User: What stands out at the binding site on this RNA-binding protein from Eubacteriales?

Advisor: A phenylalanine in a loop, with acidic residues and a lysine nearby. The binder is an antibody Fv, numbered sequentially along each chain. All structures and binding outcomes here are predictions, not measurements.

User: These are the sequences.

Target: MCESNAYLKDGDNEVMLMESVDTIEPYENGLKLMDSFGKQMFIKAKIKNMTLLNHRIILEKLPLDNL

Starting antibody: VH: EVKLEESGGGLVQPGGSMKLSCVASGFNFEYKNMNWVRQSPEKGLDWVAEIVSFLNDYVTHYAESVKGRFTISRDDSKNSVYLQMNNLRPEDTGIYYCTPDPVRKDYWGQGTLVTVSA VL: DVVMTQTPLSLPVSLGDQASISCRSSQSLLSSNGITYVHWFLQKPGQSPKLLIYKVSKRDSGVPERFSGSGSGTDFTLKISRVEAEDLGVYFCSQGNHDPPTFGGGTKLEIK

Backbone model:
């Protein structure tokens, strides 16, 4: 059973935002994530890449998100 | 490893106030939403409050039974979350746990006992 | 809020018995992604609750195969095929389909 985790890119570091992601969908100006327990999270970000063999989803804040 | 340590519980009279603290380590605390959950003999396990991370401006959410009486807050510089409880009632008696997710394994602290009794 | 009604409240057993615990929700539990987020926890005396089953039937890492979960819609069941002494404690169901997450009232599994 594959579990993918979502990370936020911060320079050369990746910060875990959500473990065991079931769903990622567009929502307003960003993404809505849902984990394997039904918890949802919204973040103004885009998917930068997915490394499927490593079960990693890398998100990057949208260029104007500071704001 | 995720580690959570709750403190501040004790005996208090109805109508009184108490502040709980929780210190966390083993994860990127400032990026995680934090929760208080409590367990009592009468109501079993129920969710109490949430404070989201800075990514969503620290928005708070409360169970209906505690709205207006409890305030959740956090201090990211101390990896800590707090629960200010006012106008306490006997039904608030229970063991209070802090957790980044109420349903994740190893994400629950050991709890702190709050007893509201005359 | 979604009410999770758990039965029985107390379940006395002998070691080796099969045990069955029921949880019923006040609403059908299905998210837009087609998934039911019903979970089961065990709390042993003096300990915090630990996850056993998530998404109705999936065992968490390290949970013995004697634990199984099933159900759909509003009716969910946790079964223990052969109760061992380490299984004693209070079992809780929960739902994550609707905010806020809510829990059943608990079932105490105890020796006759």
């Amino acid at each position: 059973m594959c579990e993918s985790n979502a990370y936020l890119k911060d320079g050369d570091n990746e910060v875990m935002l959500m473990e065991s992601v079931d769903t990622i969908e567009p929502y307003e100006n960003g993404l809505k994530l849902m984990d394997s327990f039904g918890k949802q999270m919204f973040i103004k970000a885009k998917i930068k890449n997915m490394t499927l063999l490593n079960h990693r989803i890398i998100l990057e804040k949208l260029p104007l998100d500071n704001l | 490893e995720v580690k959570l340590e709750e403190s501040g519980g004790g005996l208090v009279q109805p109508g009184g106030s108490m502040k709980l603290s929780c210190v966390a380590s083993g994860f990127n605390f400032e990026y995680k939403n934090m929760n208080w959950v409590r367990q009592s003999p009468e109501k079993g396990l129920d969710w109490v409050a949430e404070i989201v991370s800075f990514l969503n401006d620290y928005v708070t959410h409360y169970a209906e039974s505690v709205k207006g009486r409890f305030t959740i807050s956090r201090d990211d510089s101390k990896n800590s979350v707090y629960l200010q409880m006012n106008n306490l009632r006997p039904e608030d008696t229970g063991i209070y746990y802090c957790t980044p997710d109420p349903v994740r394994k190893d994400y629950w602290g050991q709890g702190t006992l709050v007893t509201v009794s005359a | 809020d979604v009410v999770m009604t758990q039965t029985p409240l107390s379940l006395p057993v002998s070691l080796g018995d099969q045990a069955s615990i029921s949880c019923r929700s006040s609403q059908s539990l299905l998210s837009s992604n087609g998934i039911t987020y019903v979970h089961w926890f065990l709390q042993k005396p003096g300990q915090s609750p630990k996850l056993l089953i998530y998404k109705v039937s999936k065992r968490d890492s390290g949970v013995p195969e004697r634990f199984s979960g099933s159900g759909s819609g509003t009716d969910f069941t946790l079964k223990i095929s052969r109760v061992e002494a380490e299984d004693l404690g209070v079992y809780f169901c929960s739902q994550g389909n609707h905010d806020p997450p809510t829990f059943g009232g608990g079932t105490k599994l105890e020796i006759k």

Each candidate is compared with the parent, the best design so far. What does light Tyr37→Arg do?

Advisor: The tyrosine hydrogen-bonds to target Asp22 and rests against Met34, Ser36, Phe37 and Gly38. The candidate ranks about level. Arginine forms a salt bridge with Asp22 and hydrogen-bonds to Thr23 and the loop backbone, apparently offsetting the lost ring.

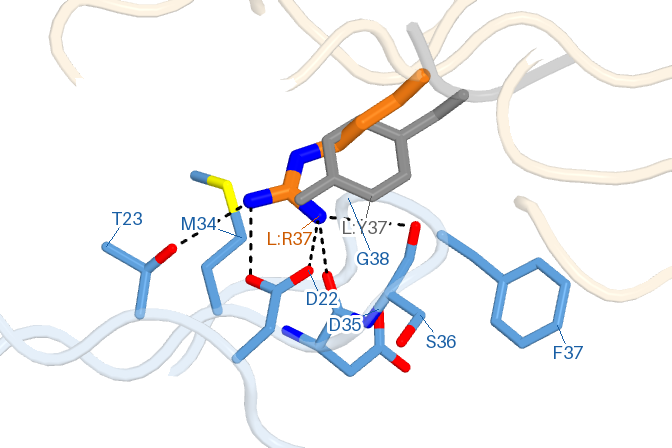
Light Tyr37→Arg near target Asp22 and Phe37, with the old side chain gray, the new one orange and target residues blue. Each close-up shows one of several predicted models, with close polar atoms joined by dashes; only those that persist from model to model count as bonds in the text.

User: And heavy Asn28→Ser + heavy Tyr107→Phe + light Tyr37→Val?

Advisor: Heavy Asn28 lies against target Val15, heavy Tyr107 hydrogen-bonds to Glu19, and light Tyr37 spans Asp22 and the Phe37 loop. Computed binding goes down. Serine only grazes Val15, phenylalanine lacks the hydroxyl for Glu19, and valine keeps just Gly38. Any of these losses could contribute.

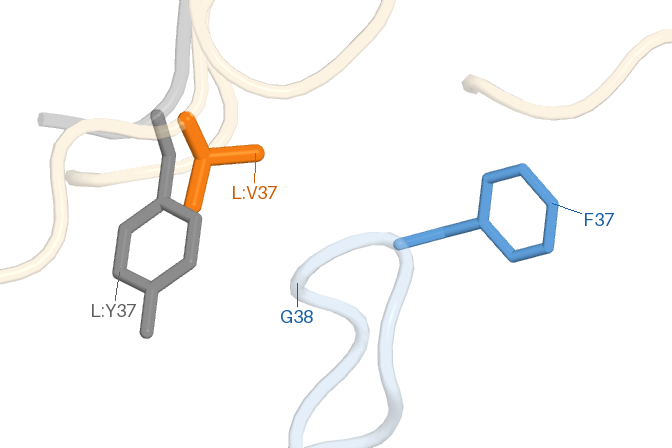
Light Tyr37→Val near target Phe37 and Gly38, with the old binder overlaid on the new pose.

User: What about heavy Asn56→Gly + light Asn33→Gly + light Lys55→Leu?

Advisor: Heavy Asn56 hydrogen-bonds to the backbone of target Phe42, and light Asn33 brushes Thr23 and Met34. Light Lys55 pairs with Asp22 and touches Ser36. This candidate ranks far lower, with no reliable binding arrangement. Losing polar anchors on both chains may explain it, though the replacements cannot be separated.

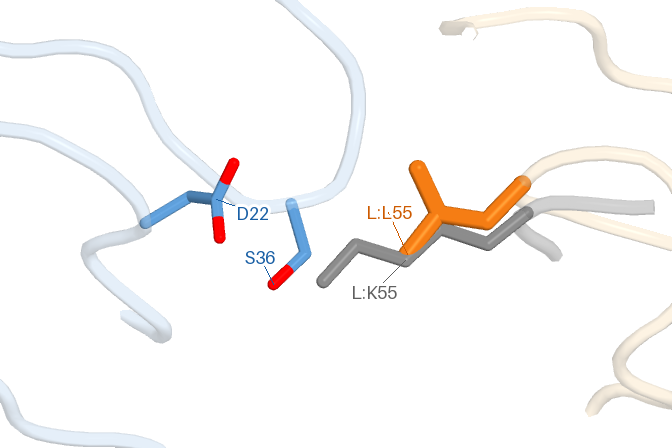
Light Lys55→Leu beside target Asp22 and Ser36.

User: How does heavy Asn56→Val fare alone?

Advisor: This removes the amide that bonds to the target's Phe42 backbone, and computed binding goes down. Valine leans on Phe42, but its side chain cannot hydrogen-bond, which probably matters at this exposed stretch of strand.

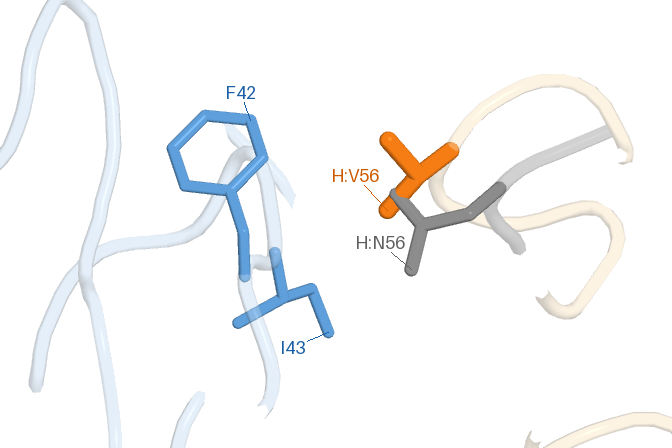
Heavy Asn56→Val beside target Phe42 and Ile43.

User: And light Lys55→Asp?

Advisor: The lysine forms a salt bridge with target Asp22 and contacts Ser36. Computed binding goes down sharply, and no dependable pose emerges. Attraction to Asp22 likely turns into repulsion.

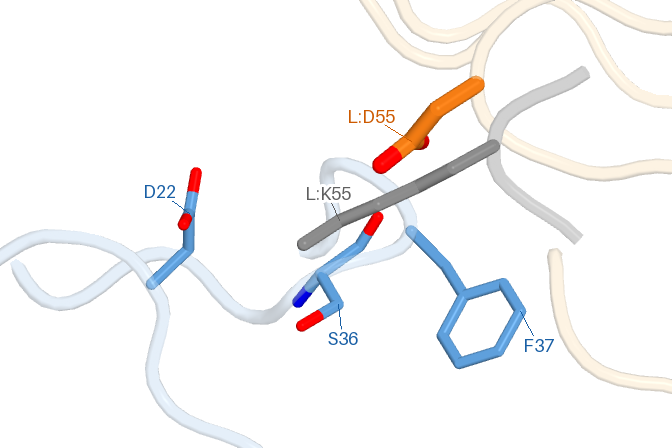
Light Lys55→Asp near target Asp22, Ser36 and Phe37.

User: What happens with light His39→Tyr?

Advisor: The histidine sits against target Phe37 and hydrogen-bonds to its backbone. The candidate ranks lower. Tyrosine keeps both interactions, so the contacts do not explain the drop.

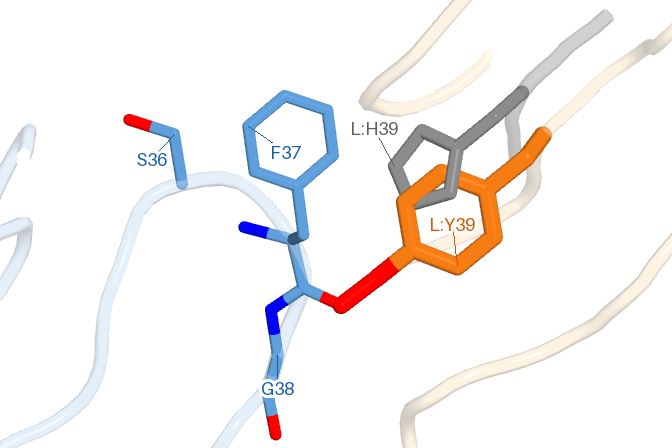
Light His39→Tyr beside target Ser36, Phe37 and Gly38.

User: Heavy Leu55→Ile?

Advisor: The leucine nestles against target Leu8. Computed binding is essentially unchanged. Isoleucine meets Ile43 instead, seemingly trading one hydrophobic contact for another.

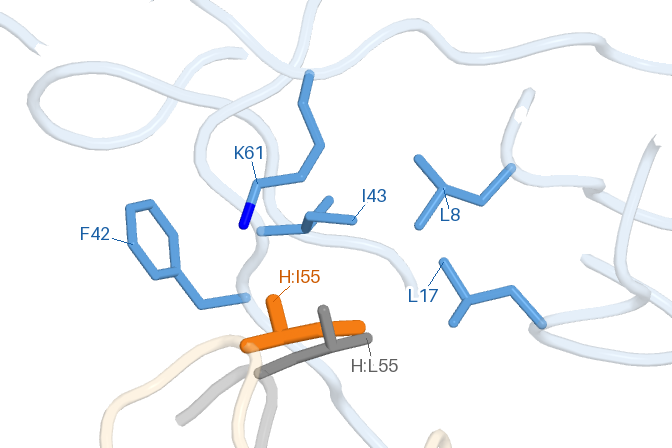
Heavy Leu55→Ile near target Leu8, Phe42 and Ile43.

User: What about heavy Asn28→Asp?

Advisor: The asparagine touches target Val15, and the candidate ranks about the same. Similarly shaped aspartate keeps that contact, suggesting the charge matters little here.

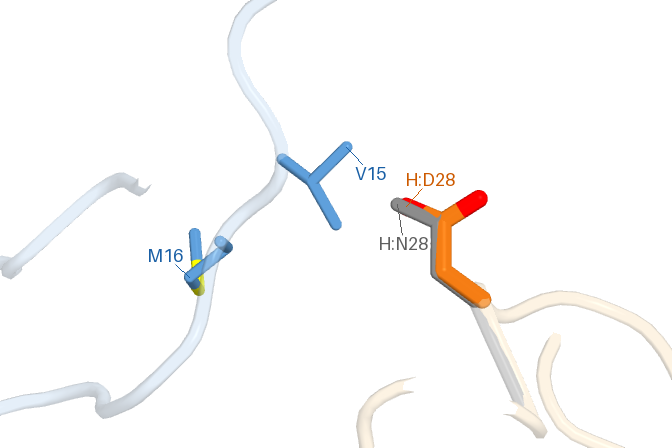
Heavy Asn28→Asp beside target Val15 and Met16.

User: And heavy Asn33→Asp?

Advisor: This asparagine just grazes target Met41. Computed binding goes up, and the candidate becomes the parent. Aspartate makes no stable target contact, so the contacts leave the gain unexplained, although attraction to nearby Lys39 is plausible.

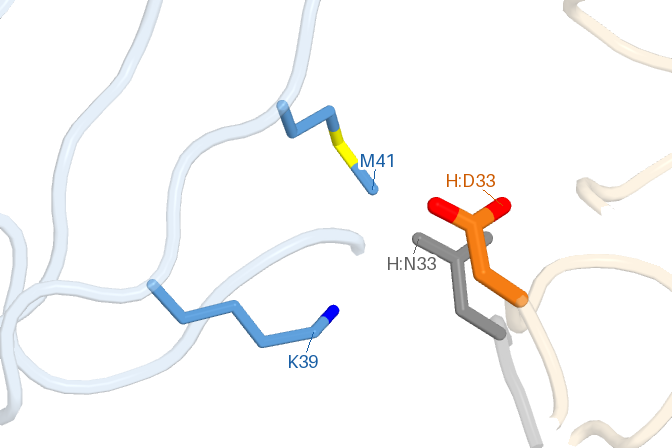
Heavy Asn33→Asp near target Lys39 and Met41.

User: How about heavy Phe54→Asp + heavy Pro102→Ser + light Asp60→Ala?

Advisor: None of the original residues touches the target consistently. The ranking holds about steady, and the parent stays. The new residues make no lasting contact either, which probably explains the tolerance.

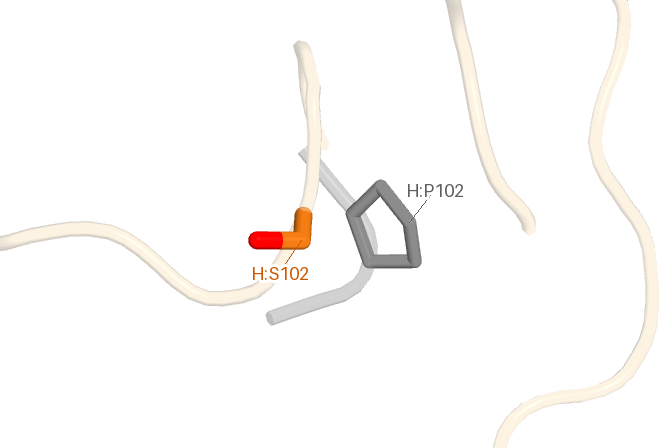
Heavy Pro102→Ser, with no target residue near enough to draw.

User: What of heavy Asn28→Asp + heavy Arg104→Met + light Ile35→Thr?

Advisor: In this parent, heavy Asn28 brushes target Val15 and light Ile35 rests on Asp22. Heavy Arg104, which pairs with Glu19 and Asp35 in the starting design, only lies against Phe37. Computed binding hardly moves. Aspartate settles against Val15, methionine loses Phe37, and threonine only skims Asp22. These contacts may be minor, or their effects may cancel.

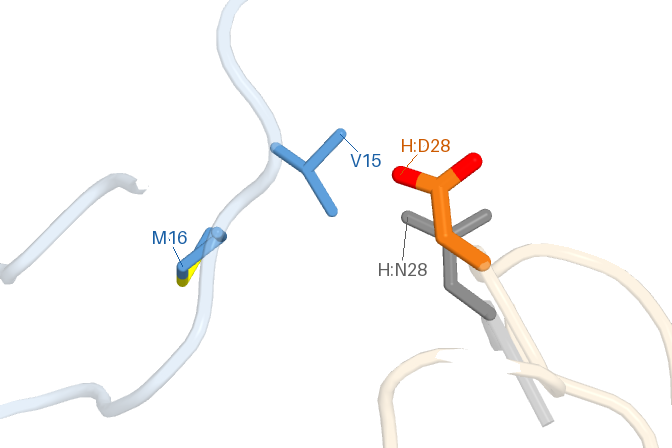
Heavy Asn28→Asp next to target Val15 and Met16.

User: And heavy Tyr31→Asn + heavy Asn56→Gly + light Tyr37→Arg?

Advisor: Heavy Tyr31 hydrogen-bonds to target Asp10 and covers Val15 and Leu17. Heavy Asn56 holds the Phe42 backbone, and light Tyr37 spans Asp22 and the Phe37 loop. The candidate ranks lower. Both smaller heavy residues scarcely reach the target. Arginine pairs with Asp22, while light Lys55 loses that salt bridge. Since the arginine alone is neutral in the starting design, the heavy replacements are the likelier cause.

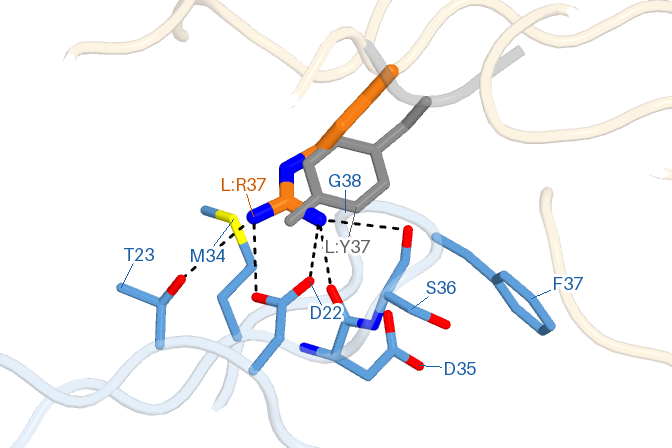
Light Tyr37→Arg near target Asp22, Thr23 and Phe37.

User: What does heavy Tyr31→Phe + heavy Pro100→Glu + light Tyr54→Ser do?

Advisor: Heavy Tyr31 bonds to target Asp10 and covers Val15 and Leu17, while heavy Pro100 grazes Lys39. Light Tyr54 bonds to Glu3 and contacts Ser36 and Phe37. Computed binding goes down. Phenylalanine covers Leu8, Val15 and Leu17, glutamate's backbone bonds to Lys39, and serine keeps only Phe37. The lost hydrogen bonds to Asp10 and Glu3 may contribute, but no replacement is isolated.

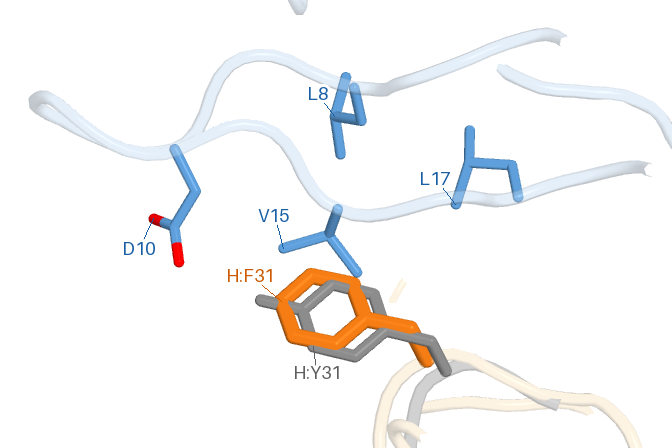
Heavy Tyr31→Phe among target Leu8, Asp10, Val15 and Leu17.

User: How about heavy Pro102→Ser + heavy Arg104→Leu + heavy Lys105→Arg?

Advisor: Of these, only heavy Arg104 has a steady contact, with target Phe37. The candidate ranks higher and becomes the parent. Serine touches Lys39 and leucine keeps Phe37. Heavy Arg105 forms salt bridges with Glu19 and Asp35, bonds to the Glu19 backbone and lies against Phe37. Heavy Asp33 now pairs with Lys39, and heavy Asp101 no longer crowds the like-charged Asp35. Better charge matching probably helps, but the credit belongs to the set.

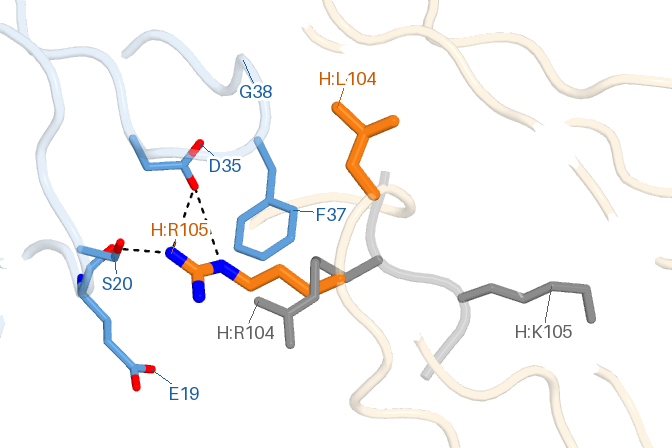
Heavy Lys105→Arg + heavy Arg104→Leu near target Glu19, Asp35 and Phe37, with the old binder overlaid on the new pose.

User: And heavy Asn28→Leu + light Tyr37→Met + light Gly96→Arg?

Advisor: Heavy Asn28 touches target Val15, light Tyr37 bonds to Asp22 and covers the Phe37 loop, and light Gly96 skims Phe37 and Gly38. Computed binding goes down steeply. Leucine hardly reaches Val15, and methionine keeps the loop but loses Asp22. Arginine presses against Gly38 and positively charged Lys39, which loses its contacts with heavy Asp101 and Ser102. Repulsion and the missing hydrogen bonds could both contribute.

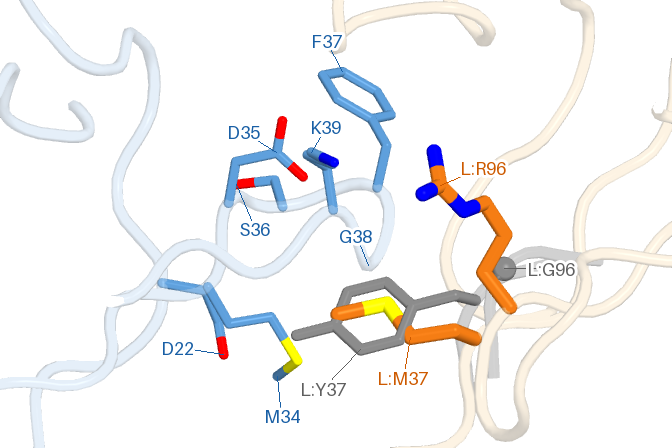
Light Tyr37→Met + light Gly96→Arg near target Asp22, Phe37, Gly38 and Lys39.

User: What about light Asp99→Asn?

Advisor: The aspartate has no regular target contact. The candidate ranks alongside the parent, which stays. Asparagine makes none either, so this charge seems unimportant.

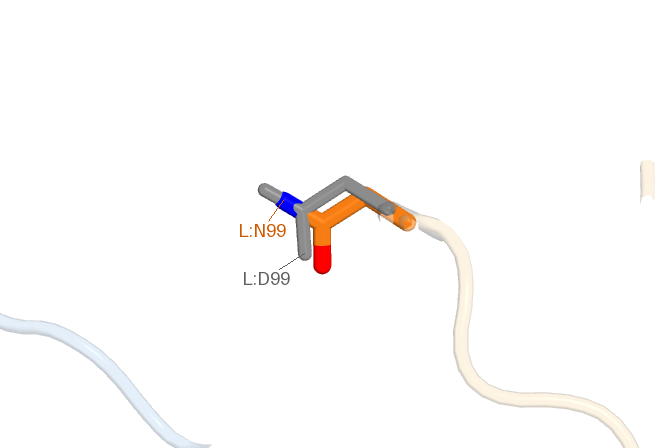
Light Asp99→Asn, with no target residue within drawing range.

User: Which design is best overall?

Advisor: The one carrying heavy Asn33→Asp + heavy Pro102→Ser + heavy Arg104→Leu + heavy Lys105→Arg. It ranks far higher than the start, with moderate confidence in its predicted interface.

Final antibody: VH: EVKLEESGGGLVQPGGSMKLSCVASGFNFEYKDMNWVRQSPEKGLDWVAEIVSFLNDYVTHYAESVKGRFTISRDDSKNSVYLQMNNLRPEDTGIYYCTPDSVLRDYWGQGTLVTVSA VL: DVVMTQTPLSLPVSLGDQASISCRSSQSLLSSNGITYVHWFLQKPGQSPKLLIYKVSKRDSGVPERFSGSGSGTDFTLKISRVEAEDLGVYFCSQGNHDPPTFGGGTKLEIK

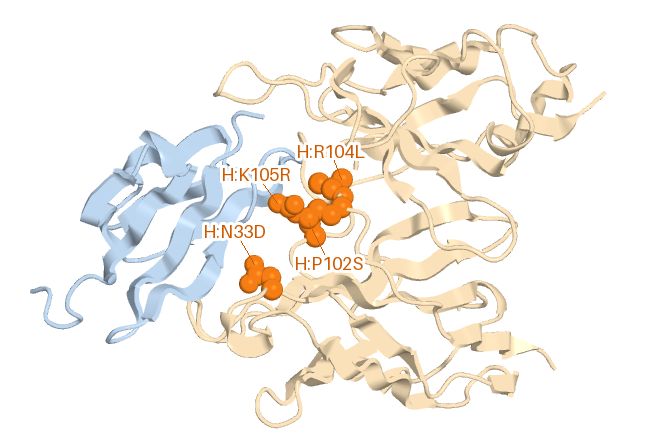
The final complex, with the target pale blue, the binder pale orange and side chains that differ from the start as orange spheres.

User: What does this target want from a binder?

Advisor: The predictions favor surrounding target Phe37 with rings and hydrophobic side chains: light Tyr37, His39, Leu51 and Tyr54, and heavy Leu104. Around it, they favor matched charges. Light Lys55 meets target Asp22, heavy Arg105 meets Glu19 and Asp35, and heavy Asp33 and Glu50 meet Lys39.

They also favor hydrogen-bonding side chains: heavy Asn56 for the target's Phe42 backbone and, less certainly, heavy Tyr31 for Asp10 and heavy Tyr107 for Glu19. Light position 37 accepts tyrosine or arginine, both able to engage Asp22, and heavy position 55 accepts leucine or isoleucine.

The predictions argue against an acid at light position 55, tyrosine at light position 39 and valine at heavy position 56. On weaker evidence from combined replacements, they also disfavor stripping hydroxyls from the interface tyrosines and placing a positive charge beside target Lys39.